The chemical problem here is a mixed surface. A small binder must cover greasy helix and strand residues on its target while also satisfying acidic, basic and histidine side chains set among them. Oily side chains alone would leave the charges unanswered, and polar ones alone would waste the nonpolar patches.

The target is a bacterial stress protein, or possibly one domain of it. The structures and effects described here are all computed from models of the interface; none has been measured in an experiment.

Target sequence: MVEHLVILKFKPGTTSEQLETFLESAWGLRDKIEGIVDLSAGANYTERSQGFTHGVCVRFTDKAALDHYLPHPAHVEVVENCIKPIVDDIIVIDYEF

Starting design, an 86-residue minibinder: GEALTPAALRVDRPLSDADQARIARLLLEVLRRVEGIDRLPEYLVFAPEADGSAIIYFAAPARVVRRFMRRLRREGYPVERDDFMV

Here is the predicted structure of the unmutated complex.
């Protein structure tokens, strides 16, 4: 299996509505893209995250499933319409288990 | 088979429908020449950007991605890798 971990920091002035749309769109990928074993997304509730406020975790069956997910039109739409306009910084970690 | 590499390629200009069709043909030519693959990737997505650039999203063998970038530059499409992949 592959774990795809994403933590995000957003621009000053990002609205609650924009964040809700981002989270809803990320959750919606579960039903649009094959090869996802599980997905979660949420707001950070701790103070140890160096200003990163949200996380997305996507579990895939294998590396090939992640490689298909990244260019998938549903995922690209989330990236381009929901993330890029409001994001300040992103850290991505991918690992096998 | 060759392992596929997901790619996001930023082209520093707008891409018309004609540009997109031409770029798809160039990718297919590179796939044929480099790997003997006679079909486009399952996904090939062109995304316009607010700054007037465009992003090309696809997955292909790493050799194909490198050769395709060189071919795009030769054909008048200034291209860099966009490392924004989430």
């Amino acid at each position: 299996m592959v774990e795809h971990l994403v933590i995000l920091k957003f621009k000053p002035g990002t609205t609650s509505e924009q964040l809700e749309t981002f989270l809803e769109s990320a959750w919606g990928l579960r039903d649009k893209i094959e090869g996802i074993v599980d997905l979660s997304a949420g707001a950070n509730y701790t103070e140890r995250s160096q200003g990163f406020t949200h996380g997305v975790c996507v579990r895939f069956t294998d590396k090939a499933a992640l490689d298909h997910y990244l260019p998938h039109p549903a995922h690209v739409e989330v990236v381009e319409n929901c993330i890029k306009p409001i994001v300040d910084d992103i850290i991505v970690i991918d690992y096998e288990f | 088979g060759e392992a596929l590499t997901p790619a996001a390629l930023r082209v520093d200009r707008p891409l018309s429908d004609a540009d997109q069709a031409r770029i798809a043909r160039l990718l297919l030519e590179v796939l044929r020449r480099v790997e003997g693959i006679d079909r486009l990737p399952e996904y090939l997505v062109f995304a316009p950007e607010a700054d007037g650039s465009a992003i090309i999203y696809f997955a292909a063998p790493a050799r194909v991605v490198r050769r395709f970038m060189r071919r795009l530059r030769r054909e008048g499409y200034p291209v860099e890798r966009d490392d924004f992949m989430v």

On the target, L70, P73, V76, V79 and I83 offer nonpolar surface along the helices, and V6, I90 and V92 do so on the strands. D67 and E80 carry negative charge, K84 carries positive charge, and H68, H72 and H75 add polar rings. The starting design is the first template. Each design below is compared with the template of the moment, and replaces it only where the text says so.

### A to G at position 59

This substitution is predicted to be harmless, leaving the design level with the template, which stays as it is. Position 59 lies on the binder's third strand, where A59 only grazes the target's D67 and P71. G59 keeps the light touch on P71 and loses the one on D67. Removing a single methyl group from the edge of the contact probably costs little because it contributed little.

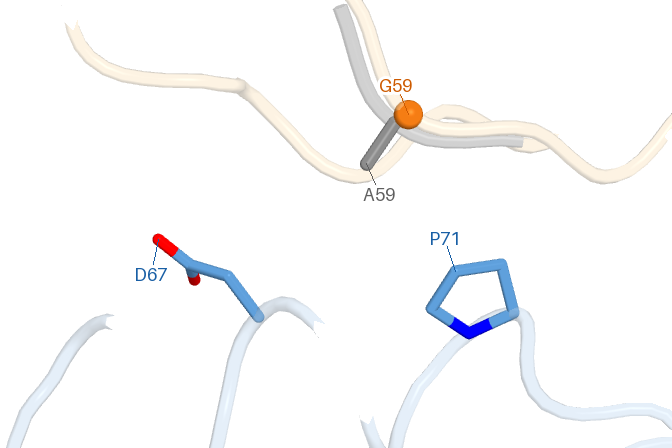
A to G at position 59, with the old side chain in gray, the new one in orange and the target's D67 and P71 in blue. Here and below, any dashes link polar atoms that lie close in one sampled model; the text counts only contacts that most of the models share.

### P to I at position 6

By the model, this design is less likely to bind, and the template is kept. P6, on the binder's first strand, sits against the target's D67 and L70. I6 holds both and adds P71, so the local contact actually grows. Elsewhere, however, the binder's Y57 loses its hydrogen bond to the target's K84. That loss may contribute to the result, though the contacts do not settle it.

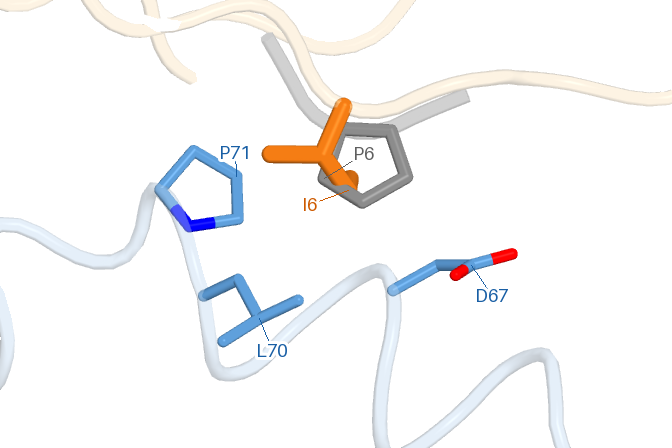
P to I at position 6, beside the target's D67, L70 and P71.

### Y to R at position 43

The substitution is expected to hurt badly, so the template stands. Y43 is a loop residue whose ring rests on the target's H72 and P73. R43 reaches more of the target: it lies against H68, P71, H72 and P73, and its side chain hydrogen-bonds to the backbone of H68. The likeliest reason for the setback is the loss of the aromatic ring, which the extra contacts do not make up for.

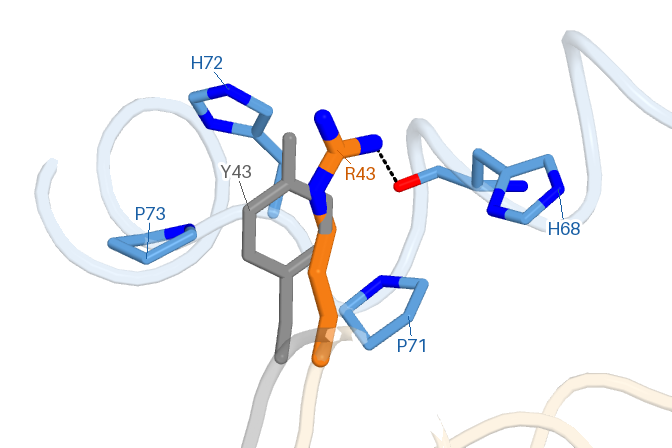
Y to R at position 43, with the target's H68, P71, H72 and P73.

### V to R at position 45

This one is predicted to be harmful, and the template does not change. V45, on the binder's second strand, covers the target's P73. R45 leaves that proline and lies along V76 instead. A long, charged side chain is probably a poor replacement for a compact nonpolar one beside such greasy neighbors.

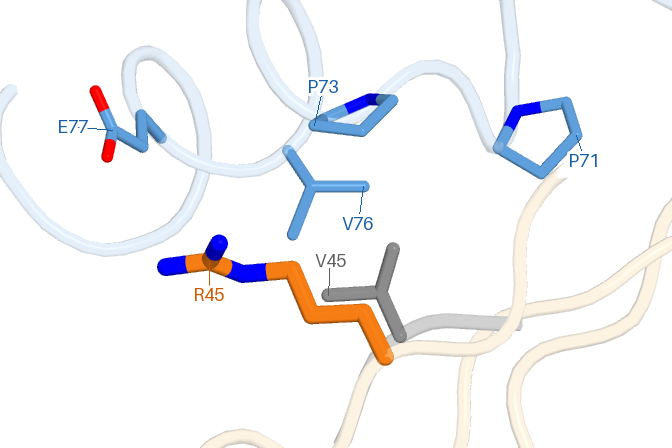
V to R at position 45, with the target's P71, P73, V76 and E77.

### L to M at position 4 with A to G at position 47

Together these substitutions make the design less likely to bind, by the model, and it is not carried forward. L4, in a loop, only brushes the target's D67, and M4 does the same. A47, on the second strand, rests on E80, a contact G47 gives up. Nearby, the binder's Y43 loses H72 and P73 and V45 loses P73, while P6, L44 and F46 gain contacts with P71, V76 and E80 respectively. The disturbed packing may explain the drop, but the pair cannot be separated here.

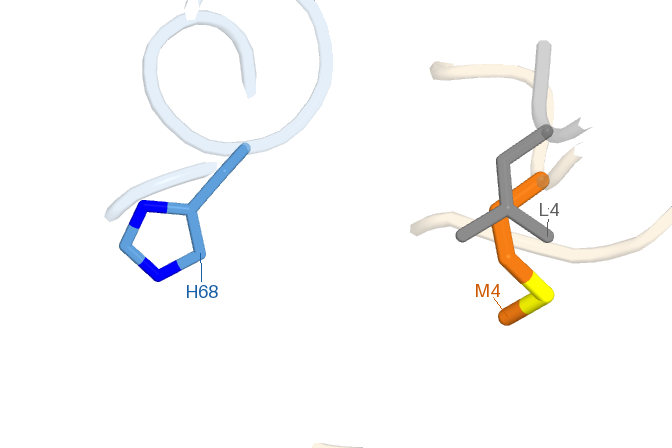
L to M at position 4, near the target's H68.

### Y to V at position 43

The model expects this substitution to hurt, and the template remains. V43 still meets the target's H72 and P73, and it also touches P71. What it lacks is the size and aromatic character of Y43, a plausible reason for the decline. The binder's Y57 also loses its hydrogen bond to K84.

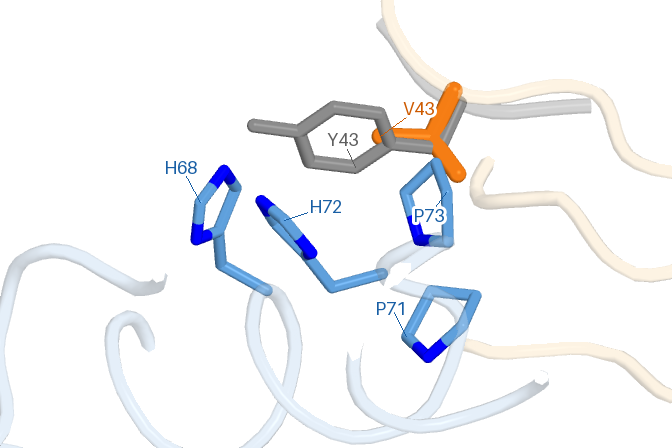
Y to V at position 43, with the target's H68, P71, H72 and P73.

### A to L at position 47 with I to Y at position 55

This pair is predicted to be very harmful, and the template is retained. L47 keeps the contact of A47 with the target's E80 and extends to V76. Y55, on the third strand, touches E80 and K84 as lightly as I55 does. Y43 gains a hydrogen bond to H72, but the binder's E49 loses its salt bridge with K84. Added bulk may be disturbing that charge pairing; which of the two substitutions is responsible remains unknown.

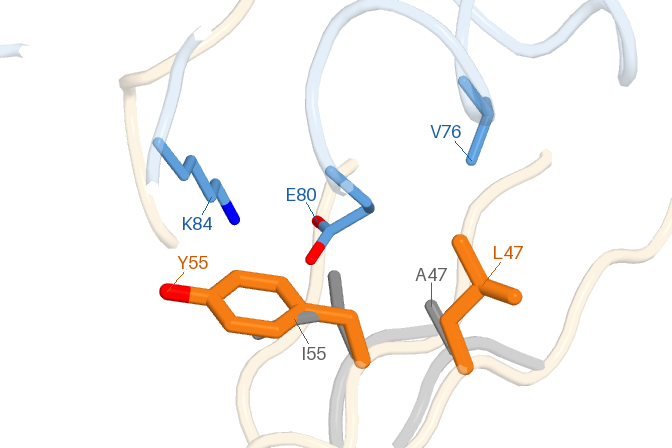
A to L at position 47 and I to Y at position 55, with the target's V76, E80 and K84.

### V to F at position 45

With this substitution the design is less likely to bind, by the model, so the template holds. F45 loses the target's P73 and rests on V76, the same exchange seen with R45. Phenylalanine is nonpolar, so charge cannot be the whole story at this position. Both replacements are much larger than valine, and size is the simpler shared explanation.

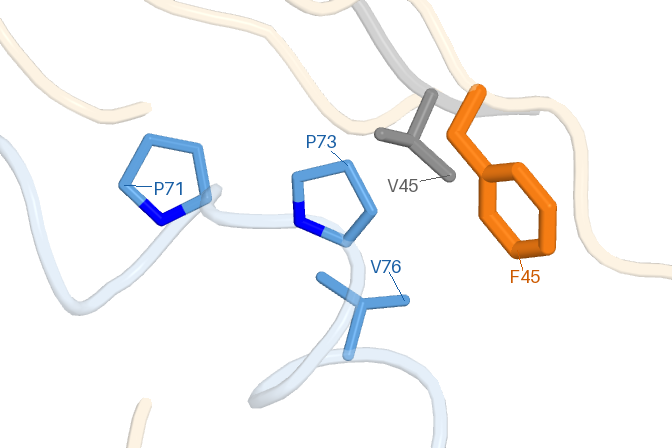
V to F at position 45, with the target's P71, P73 and V76.

### L to Y at position 4

No real change is expected from this substitution; it is predicted to be harmless, and the template is kept. Y4 brushes the target's D67 just as L4 does. With so slight a contact before and after, the identity of this loop side chain probably matters little to the interface.

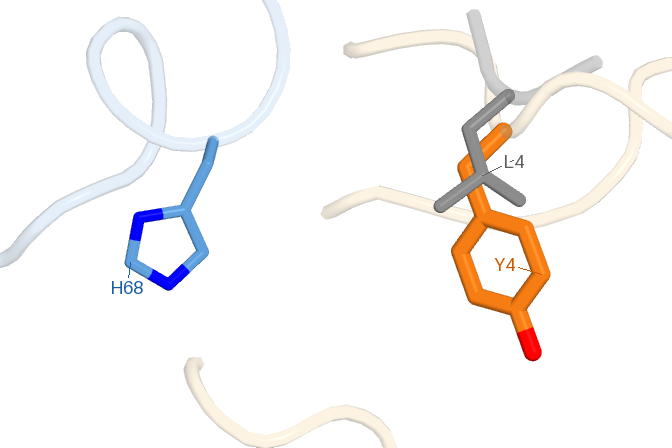
L to Y at position 4, near the target's H68.

### L to F at position 4 with Y to F at position 57

The two substitutions together are expected to hurt, and the template stays in place. F4 keeps the faint touch on the target's D67. At position 57, on the third strand, the ring continues to cover P71, V76 and E80, but the hydrogen bonds of Y57 to E80 and K84 disappear with its hydroxyl group. That loss is the likelier cause, although the pair leaves some doubt.

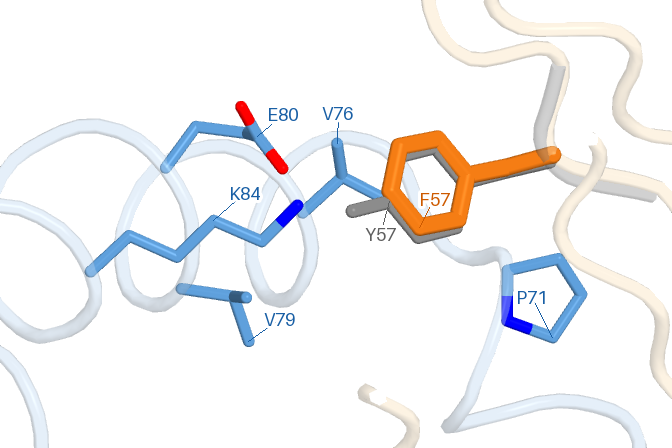
Y to F at position 57, with the target's P71, V76, V79, E80 and K84.

### E to L at position 49

By the model, this design is less likely to bind, and it does not replace the template. E49, on the second strand, forms a salt bridge with the target's K84 even though the like-charged E80 is close by. L49 only grazes E80 and cannot pair with K84. The binder's Y57 loses its hydrogen bond to K84 as well. Leaving that lysine without its charged partner probably outweighs any relief from the repulsion at E80.

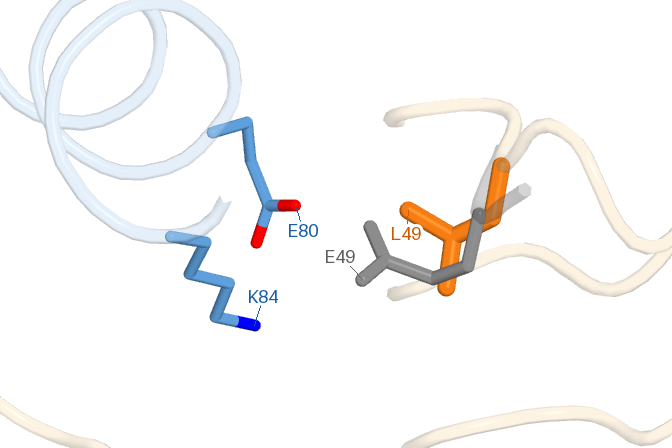
E to L at position 49, with the target's E80 and K84.

### E to L at position 42 with Y to L at position 43

This pair is predicted to be harmful, so the template is unchanged. E42, in a loop, lightly touches the target's H68; L42 makes no steady contact. L43 gives up the coverage of H72 and P73 and merely grazes H68. Farther away, D82 loses its salt bridge with K84, and the backbone of V86 loses its hydrogen bond to H75. Loss of the aromatic ring at position 43 is a reasonable suspect, but the shares of the two substitutions are not resolved.

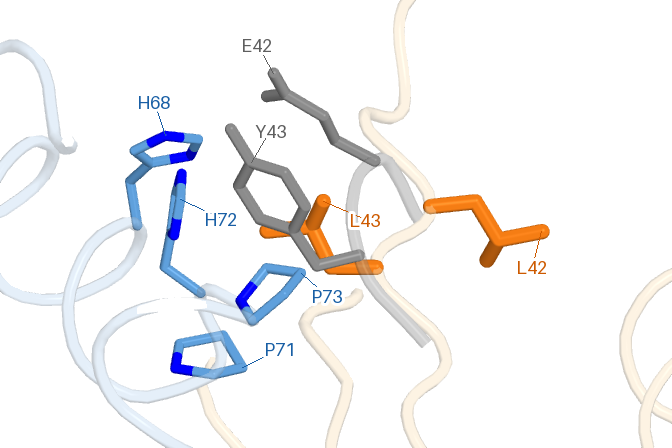
E to L at position 42 and Y to L at position 43, with the target's H68, P71, H72 and P73.

### I to V at position 55 with F to Y at position 58

Together, these substitutions are predicted to be helpful, and the design becomes the new template. Both positions are on the third strand. V55 grazes the target's E80 and K84 as I55 does, and Y58 grazes P71 as F58 does. The binder's E49 now also lies against E80. These small differences do not explain the gain, nor do they show which substitution brings it.

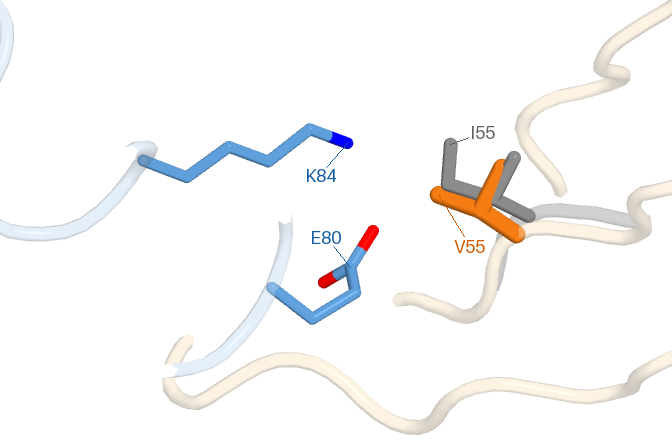
I to V at position 55, with the target's E80 and K84.

### E to S at position 42

The model rates this design more likely to bind, and it takes over as the template. In the previous template, E42 hydrogen-bonds to the target's H68, and S42 does too. Y43 drops its own hydrogen bond to H68 and its packing there. A short, neutral side chain may simply suit this spot better than a longer, charged one, since the key polar contact survives the exchange.

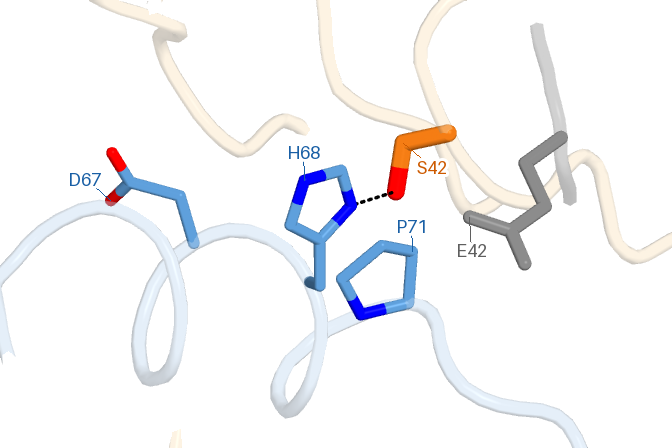
E to S at position 42, with the target's D67, H68 and P71.

### R to L at position 10 with P to S at position 41

This combination is expected to hurt, and the template is kept. R10, on the first strand, sits near the like-charged K84 of the target; L10 makes no steady contact. S41, in a loop, touches H68 as faintly as P41 does. Removing a repulsion might have been expected to help, so the contacts leave the result unexplained. The only other change is that E49 no longer packs against E80.

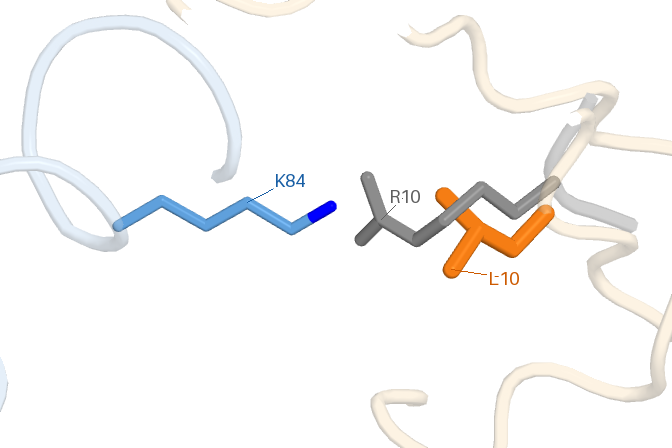
R to L at position 10, near the target's K84.

### Y to M at position 43 with V to L at position 45

The pair is predicted to be very harmful, leaving the template as it stands. M43 covers the target's H68, P71 and H72 but loses P73. L45 keeps both contacts of V45, with P73 and V76. Around them, S42 loses its hydrogen bond to H68, E49 its packing on E80, and Y57 its packing on P71. Losing the ring at position 43 may again be important, but the design does not isolate it.

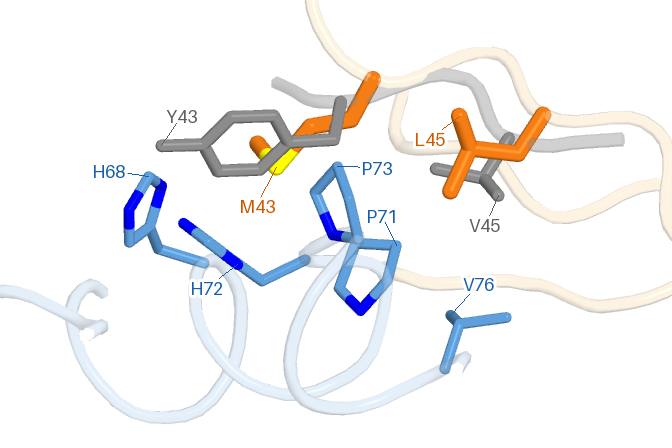
Y to M at position 43 and V to L at position 45, with the target's H68, P71, H72, P73 and V76.

### Y to F at position 58

This substitution makes the design less likely to bind, by the model, and the template remains. F58 and Y58 both graze the target's P71, so the direct contact hardly changes. Meanwhile, S42 loses its hydrogen bond to H68 and Y43 its packing on P71. Because only the hydroxyl group is removed, the design favors tyrosine here, although its benefit seems to be indirect.

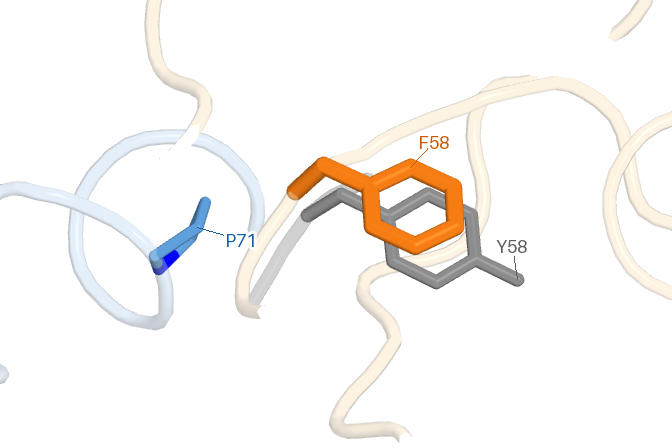
Y to F at position 58, with the target's P71.

### S to E at position 42 with M to I at position 85

These two substitutions are predicted to be harmful, and the template is not replaced. E42 keeps the hydrogen bond to the target's H68, and I85, in a loop, rests on L70 as M85 does. The listed contacts therefore give no cause. The result agrees with the earlier preference for serine at position 42, but the change at position 85 may also play a part.

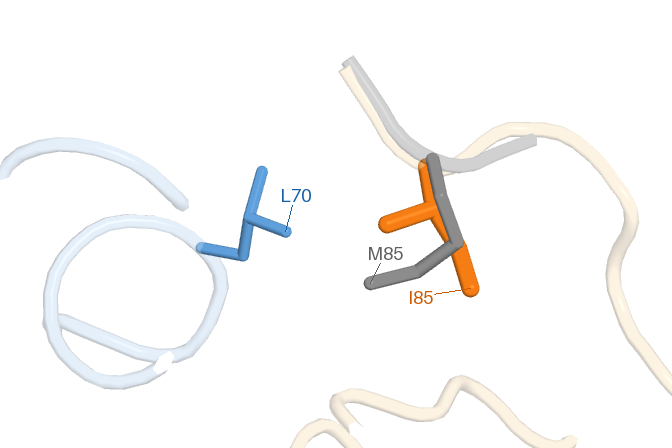
M to I at position 85, with the target's L70.

### The best design and what the target wants

The best design carries V55, Y58 and S42, and is predicted to be far more likely to bind than the starting design.

Best design: GEALTPAALRVDRPLSDADQARIARLLLEVLRRVEGIDRLPSYLVFAPEADGSAVIYYAAPARVVRRFMRRLRREGYPVERDDFMV

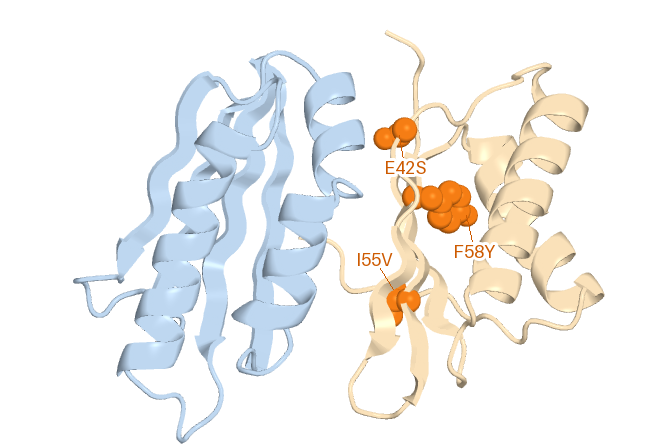
The whole complex, with the target in pale blue, the binder in pale orange and the side chains that differ from the start as orange spheres.

The predictions favor an aromatic side chain at binder position 43, against the target's P71, H72 and P73. Arginine and valine each fare worse alone, and leucine and methionine do so in pairs. Position 45 favors compact, nonpolar valine beside P73 and V76: arginine and phenylalanine both hurt, and leucine fails only in company. Proline is preferred to isoleucine at position 6, near D67 and L70.

Around E80 and K84, the target wants polarity placed with care. E49 pairs with K84, and leucine cannot replace it. Y57 combines ring packing with hydrogen bonds, and its hydroxyl group appears valuable, though phenylalanine was tried only alongside a second substitution. At position 47, alanine is the safer choice, since both glycine and leucine appear in weaker pairs.

Near H68, serine is favored over glutamate at position 42. Tyrosine is favored over phenylalanine at position 58, while the separate value of V55 remains open. Positions 4 and 59 look tolerant, at least of tyrosine and glycine respectively. D82, F84 and V86 also contribute in the model, through a salt bridge with K84, nonpolar packing around V79, I83, V87 and I90, and backbone hydrogen bonds to H4 and H75. They are never varied, so their preferences are untested.

What to avoid is trading a fitting side chain for one that merely touches more. R43 and I6 both gain neighbors, yet are predicted to weaken binding.